# Side-chain replacements in a minibinder against a Photorhabdus CdiI protein

The target was a CdiI immunity protein domain-containing protein from Photorhabdus.

Target sequence: MELNRLMFAYFNQDYDIISGPELDDVINDYLDTTNEAMKKNLIQEIASFIHNSENIEKDFQALYYSSSFCPKLWDTTALEFLEHVSKKAQNFLNEHTKKDEYK

Starting minibinder: SNKKIRPILNPKQLIIYMKYLKPAIEAHENIKALMKKIGSGEGIEKLEIELDKAIEYKMQLQRDYLNQ

The two are predicted to dock like this:
Amino acid sequence: MELNRLMFAYFNQDYDIISGPELDDVINDYLDTTNEAMKKNLIQEIASFIHNSENIEKDFQALYYSSSFCPKLWDTTALEFLEHVSKKAQNFLNEHTKKDEYK
Amino acid sequence: SNKKIRPILNPKQLIIYMKYLKPAIEAHENIKALMKKIGSGEGIEKLEIELDKAIEYKMQLQRDYLNQ
């Protein structure tokens, strides 16, 4: 599950040293190293989580309380964070598709 | 509120932290290398297993450090 990889592998204790100090530094580190299929899976996983969740904030906390990511400490919500990640992933896919079609 | 607060570490604590940090950085680079190999298309099922193991290894490094 790509969302678990983002949250547990990239949003770890030392994210600021490893990936960078800002939220987007961590997200971009993931997006720079993942393939097109992984990005598509991430987008679909986020959409499915949002659609199926009765309380996104509670359900996200229940899944990821042991990661180093806490939405409140980043002045965001789980929903806002997930929508931001999905949008960034889609933007990466759109830019990659344009480069492939440039030929 | 601050997103990350780093405690002031004495020299003994710094040695312990640096022993964790170097393997943690190397583990993260290995995770990234595995993700890139999966993008090449060869041996994807085996590489997915290796990737999940590498992520678990990195998480265990963090747990071991925090439990000291």

All structures and binding outcomes described here were computational predictions, and none was measured experimentally.

## Y17H and Q62R

This variant was a predicted winner over the starting design by a wide margin. Binder H17, in the first helix, kept the tyrosine's hydrogen bond and packing with target D14. In the second helix, Q62 had rested against target Q13. The longer arginine also reached target N12 and hydrogen-bonded to S68 and the backbone of S66 and S67. These loop contacts plausibly explained the gain, although neither replacement was tested alone. Both were carried forward.

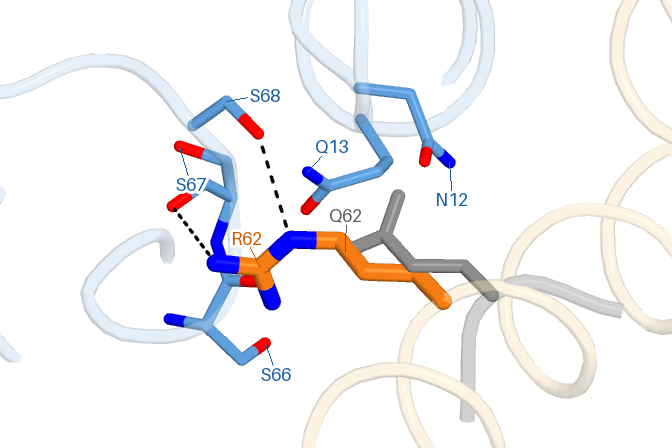
Binder Q62R with target N12, Q13, S66, S67 and S68, showing the old side chain in gray, the new one in orange and target residues in blue. Here and below, any dashes link polar atoms that lie close in one sampled model; the text follows the consensus of the predictions, so the two can differ.

## H17Y and H28L

Predicted binding after these first-helix replacements was far weaker than for the best design so far. Binder H28 had lain against target Y10 and I18 and hydrogen-bonded to D29, a bond leucine cannot make. H17Y restored a tyrosine that had originally bonded to target D14. The variant could not be placed reliably on the target, leaving the cause unresolved, and it was discarded.

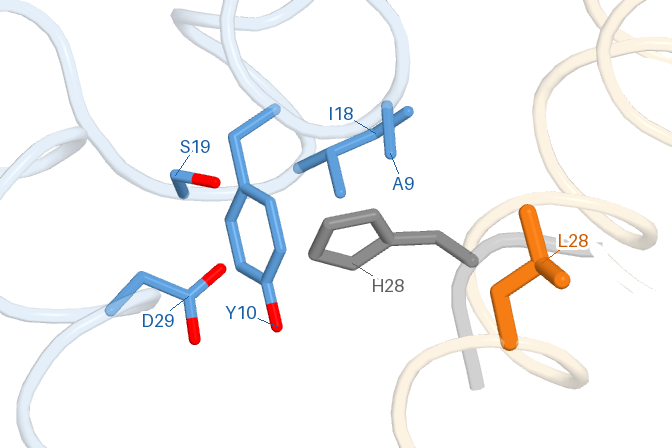
Binder H28L, overlaid on the earlier design's pose, with target Y10, I18 and D29.

## N2P and K3P

This pair made essentially no difference to predicted binding. In the binder's N-terminal loop, N2 had grazed target P21 and E22, and K3 had grazed target L73 and W74. Afterward, P2 settled against L73 and W74, while P3 had no persistent partner. The small hydrophobic contact apparently brought no net benefit, and the variant was not kept.

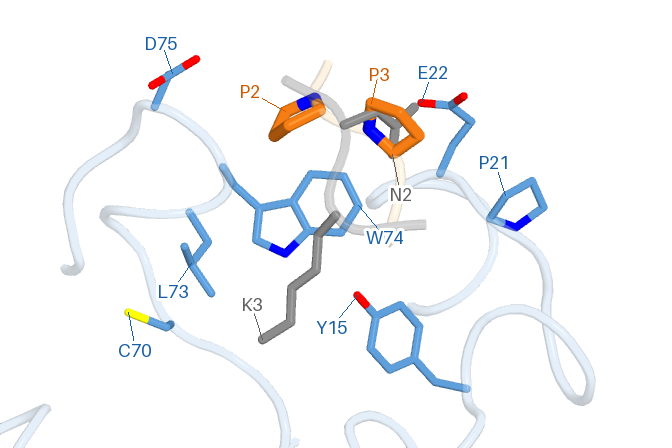
Binder N2P and K3P with target P21, E22, L73 and W74.

## N2P and G43D

The computed verdict on this pair was improved binding. Binder P2 brushed target W74 in place of the asparagine's faint contacts with P21 and E22. Loop position 43 had no lasting target contact before or after. Elsewhere, the backbone of binder G39 gained a hydrogen bond to target N35, and binder M35 lost contact with target M38. The direct contacts did not explain the gain, which may have reflected altered loop conformations. Both replacements were retained.

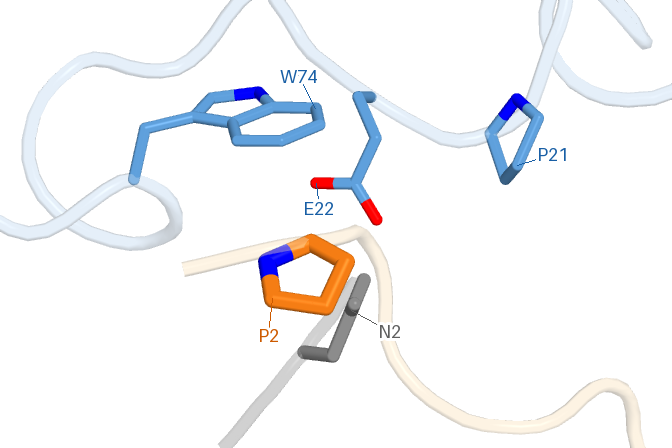
Binder N2P with target P21, E22 and W74.

## I25R and M35E

These first-helix replacements were neutral for predicted binding. Binder R25 lay against target I18, as the isoleucine had. Binder M35 had contacted target Y10, Y30 and T33. The glutamate exchanged Y30 for M38, formed a salt bridge with target R5 and hydrogen-bonded to Y10. However, binder G39 lost its bond to target N35, and binder I55 lost contact with target F8, possibly offsetting the gains. The best design so far was unchanged.

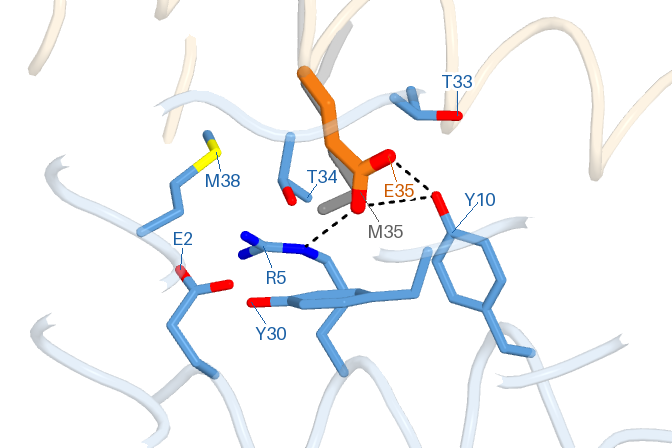
Binder M35E with target R5, Y10, Y30, T33 and M38.

## K3M and Y65T

Modelled binding after these replacements was much weaker. In the best design so far, binder K3 in the N-terminal loop lay against target W74, and Y65 in the second helix met target Q13. Methionine removed a charge, and threonine may have been too short to reach Q13. No dependable complex emerged to distinguish these explanations, and both replacements were dropped.

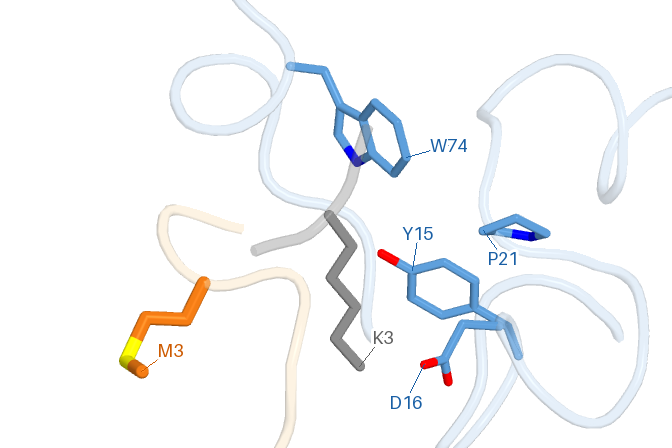
Binder K3M, overlaid on the earlier design's pose, with target Y15, D16, P21 and W74.

## I55N and M59K

This pair was predicted to impair binding severely. Along the binder's second helix, I55 had covered target R5, F8 and A9, and M59 had also contacted F8. An amide and a charged amine probably suited this largely nonpolar patch poorly, although the variant's position on the target was too uncertain to confirm this. It was rejected.

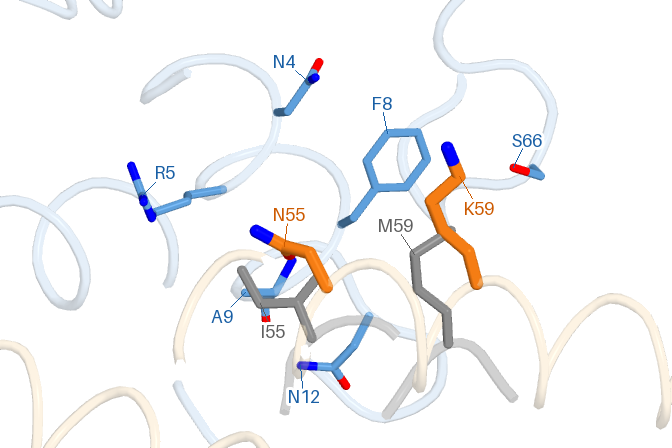
Binder I55N and M59K with target R5, F8, A9 and N12.

## M35E and L47N

The prediction for this variant was improved binding. Binder E35 again formed a salt bridge with target R5 and a hydrogen bond with Y10, keeping the methionine's contacts with Y10 and T33 but not Y30. This time the bond from binder G39 to target N35 survived, although binder I55 lost target F8 and A9. Position 47, in the second helix, had no consistent target partner as either residue.

Because M35E had been neutral alongside I25R, the gain could not be assigned to the salt bridge alone. M35E and L47N both entered the best design so far.

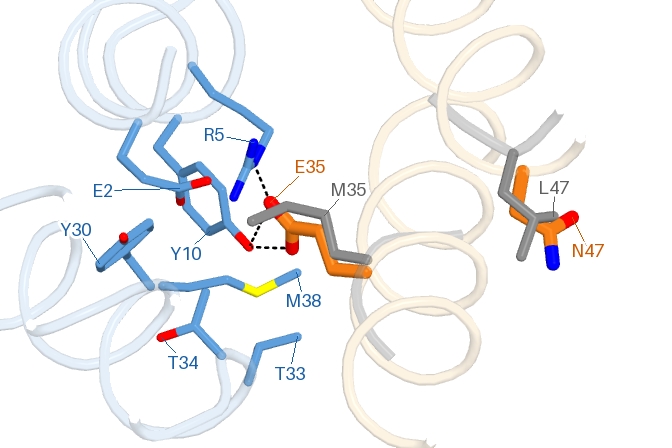
Binder M35E and L47N with target R5, Y10, Y30 and T33.

## E35D and K36L

This variant was a predicted loser by a large margin. Aspartate kept the charge at binder position 35 but was one methylene shorter, perhaps too short to engage both target R5 and Y10. Next to it, leucine replaced a lysine that had leaned on target T33. Without a trustworthy model of the complex, the two effects could not be examined, and the variant was set aside.

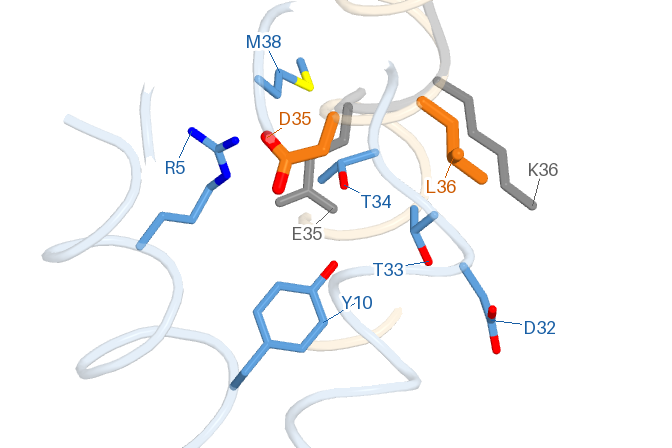
Binder E35D and K36L, overlaid on the earlier design's pose, with target R5, Y10 and T33.

## R6V and E35V

Computed binding after these replacements was far weaker. Binder loop residue R6 had formed salt bridges with target D14 and D16 and touched I17, whereas V6 held no stable contact. Binder V35 still met target R5 and Y10, but without the salt bridge or hydrogen bond. The binder shifted, and its H17 and L21 both lost target D14. A new salt bridge from binder E48 to target R5 apparently could not compensate, and neither valine was kept.

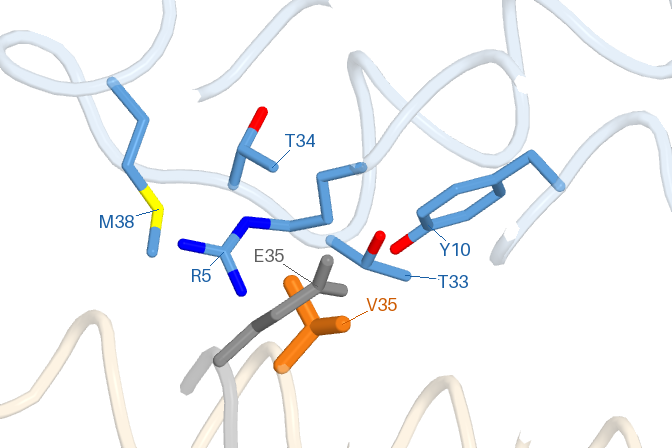
Binder E35V with target R5, Y10, T33, T34 and M38.

## R62P and L66K

This pair was expected to impair binding greatly. Proline could not reproduce the hydrogen bonds from binder R62 to target S66, S67 and S68, and it may also have distorted the second helix. Binder L66 had only skimmed target Q13, making R62P the likelier cause, though this was not isolated. The variant had no well-defined placement and was discarded.

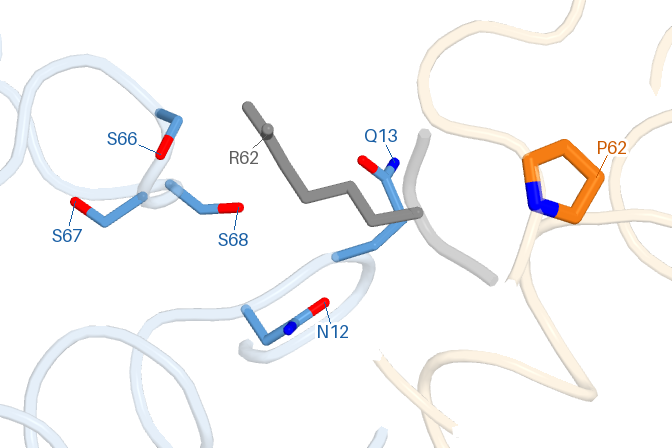
Binder R62P, overlaid on the earlier design's pose, with target N12, Q13, S66, S67 and S68.

## L21Y and M59Q

The modelled verdict on this pair was worsened binding. Binder Y21, in the first helix, kept the leucine's contacts with target D14 and I17, and Q59 stayed against target F8, as methionine had. The contacts therefore did not account for the decline. A bulkier ring at 21 or a more polar group beside F8 may have fitted less well. Neither replacement was carried forward.

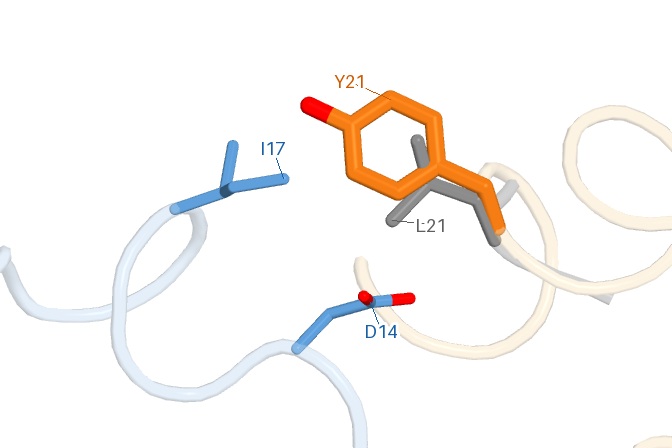
Binder L21Y with target D14 and I17.

## P2H and H17Y

This variant lost heavily to the best design so far in predicted binding. Binder P2 had by then rested on target L73, and H17 had hydrogen-bonded to target D14. The new contacts could not be established, and the variant was dropped. Both returns to Y17 had fared badly, suggesting that the smaller histidine suited this site better, but each had included a second replacement.

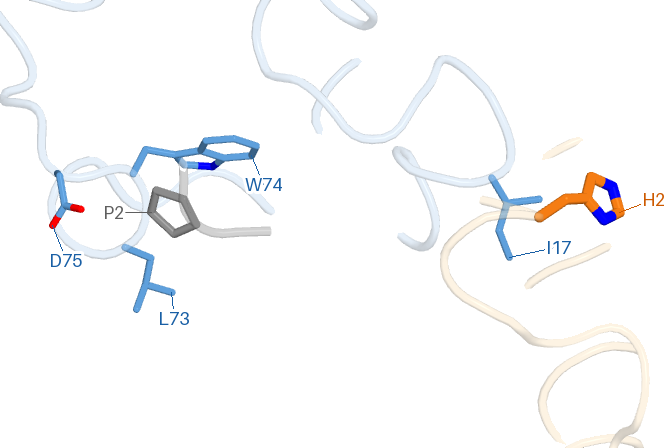
Binder P2H, overlaid on the earlier design's pose, with target I17, L73, W74 and D75.

## S1L and H17N

Predicted binding after this pair was much weaker. Binder S1, at the N terminus, had made no regular target contact, which pointed tentatively to position 17. Asparagine can donate a hydrogen bond, but may have lacked the histidine ring's reach and packing against target D14. No reliable bound arrangement was obtained, and the variant was not retained.

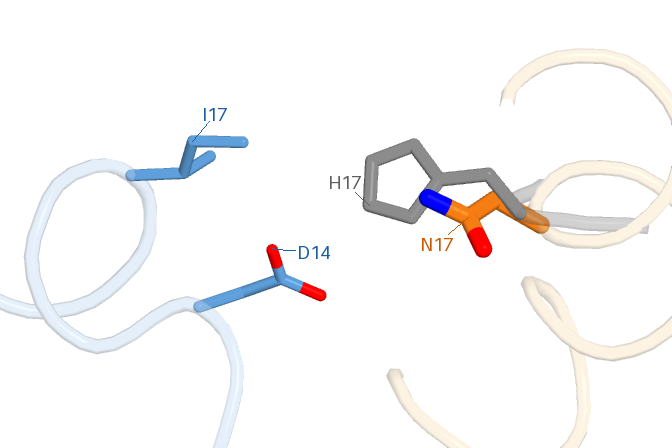
Binder H17N, overlaid on the earlier design's pose, with target D14 and I17.

## R6Q and Y65F

These replacements were predicted to impair binding sharply. Neutral glutamine could not supply the salt bridges from binder R6 to target D14 and D16. Phenylalanine preserved the aromatic ring of binder Y65, which had contacted target Q13, and removed only its hydroxyl. The lost charge was thus the more plausible cause, although the modelled complex was too uncertain to interpret. The variant was rejected.

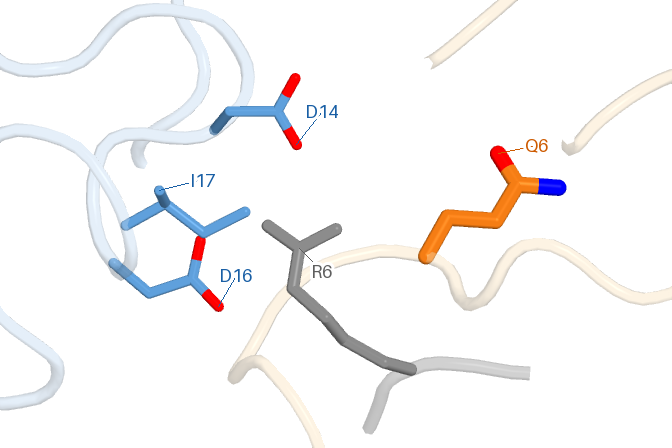
Binder R6Q, overlaid on the earlier design's pose, with target D14, D16 and I17.

## R6V and R62H

The computed verdict was greatly worsened binding. Valine removed the binder's charge opposite target D14 and D16, while histidine was probably too short to repeat the bonds from binder R62 to the target's serine loop. Either loss could have contributed, and no credible placement was found. The best design so far remained in place.

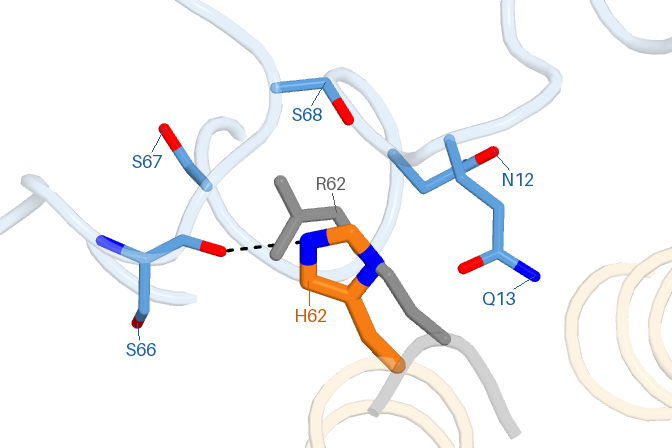
Binder R62H with target N12, Q13, S66, S67 and S68.

## Final design and target preferences

The best design overall carried N2P, Y17H, M35E, G43D, L47N and Q62R. Its interface was modelled with confidence, and its predicted binding was far better than that of the starting design.

Final sequence: SPKKIRPILNPKQLIIHMKYLKPAIEAHENIKALEKKIGSGEDIEKNEIELDKAIEYKMQLRRDYLNQ

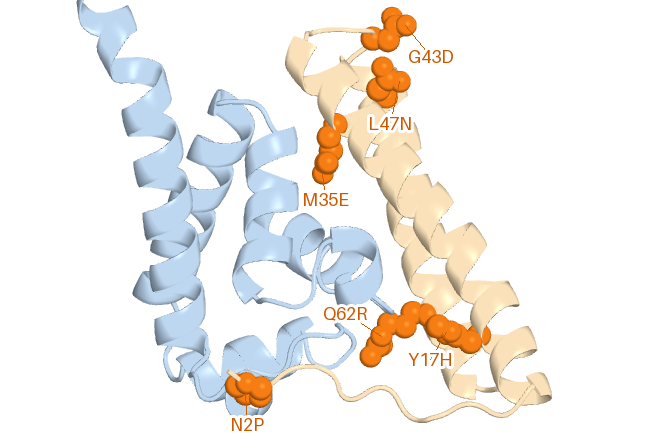
The whole final complex, with the target in pale blue, the binder in pale orange and side chains that differ from the start as orange spheres.

The predictions favored long, charged side chains at three binder positions. R6 paired with target D14 and D16, R62 hydrogen-bonded to the target's S66–S68 loop, and E35 engaged target R5 and Y10. They also favored histidines at binder positions 17 and 28, which combined packing with hydrogen bonds to target D14 and D29, respectively.

Around these polar contacts, the favored binder side chains were nonpolar or aromatic: L21 against target D14 and I17, I55 along target R5, M59 on target F8 and Y65 beside target Q13. Binder P2, D43 and N47 accompanied gains, but had peripheral contacts or none.

The predictions argued against removing either arginine, shortening E35, exchanging either histidine, placing proline at 62 or putting polar side chains opposite target F8. Because every variant carried two replacements, each preference for a single position remained an inference.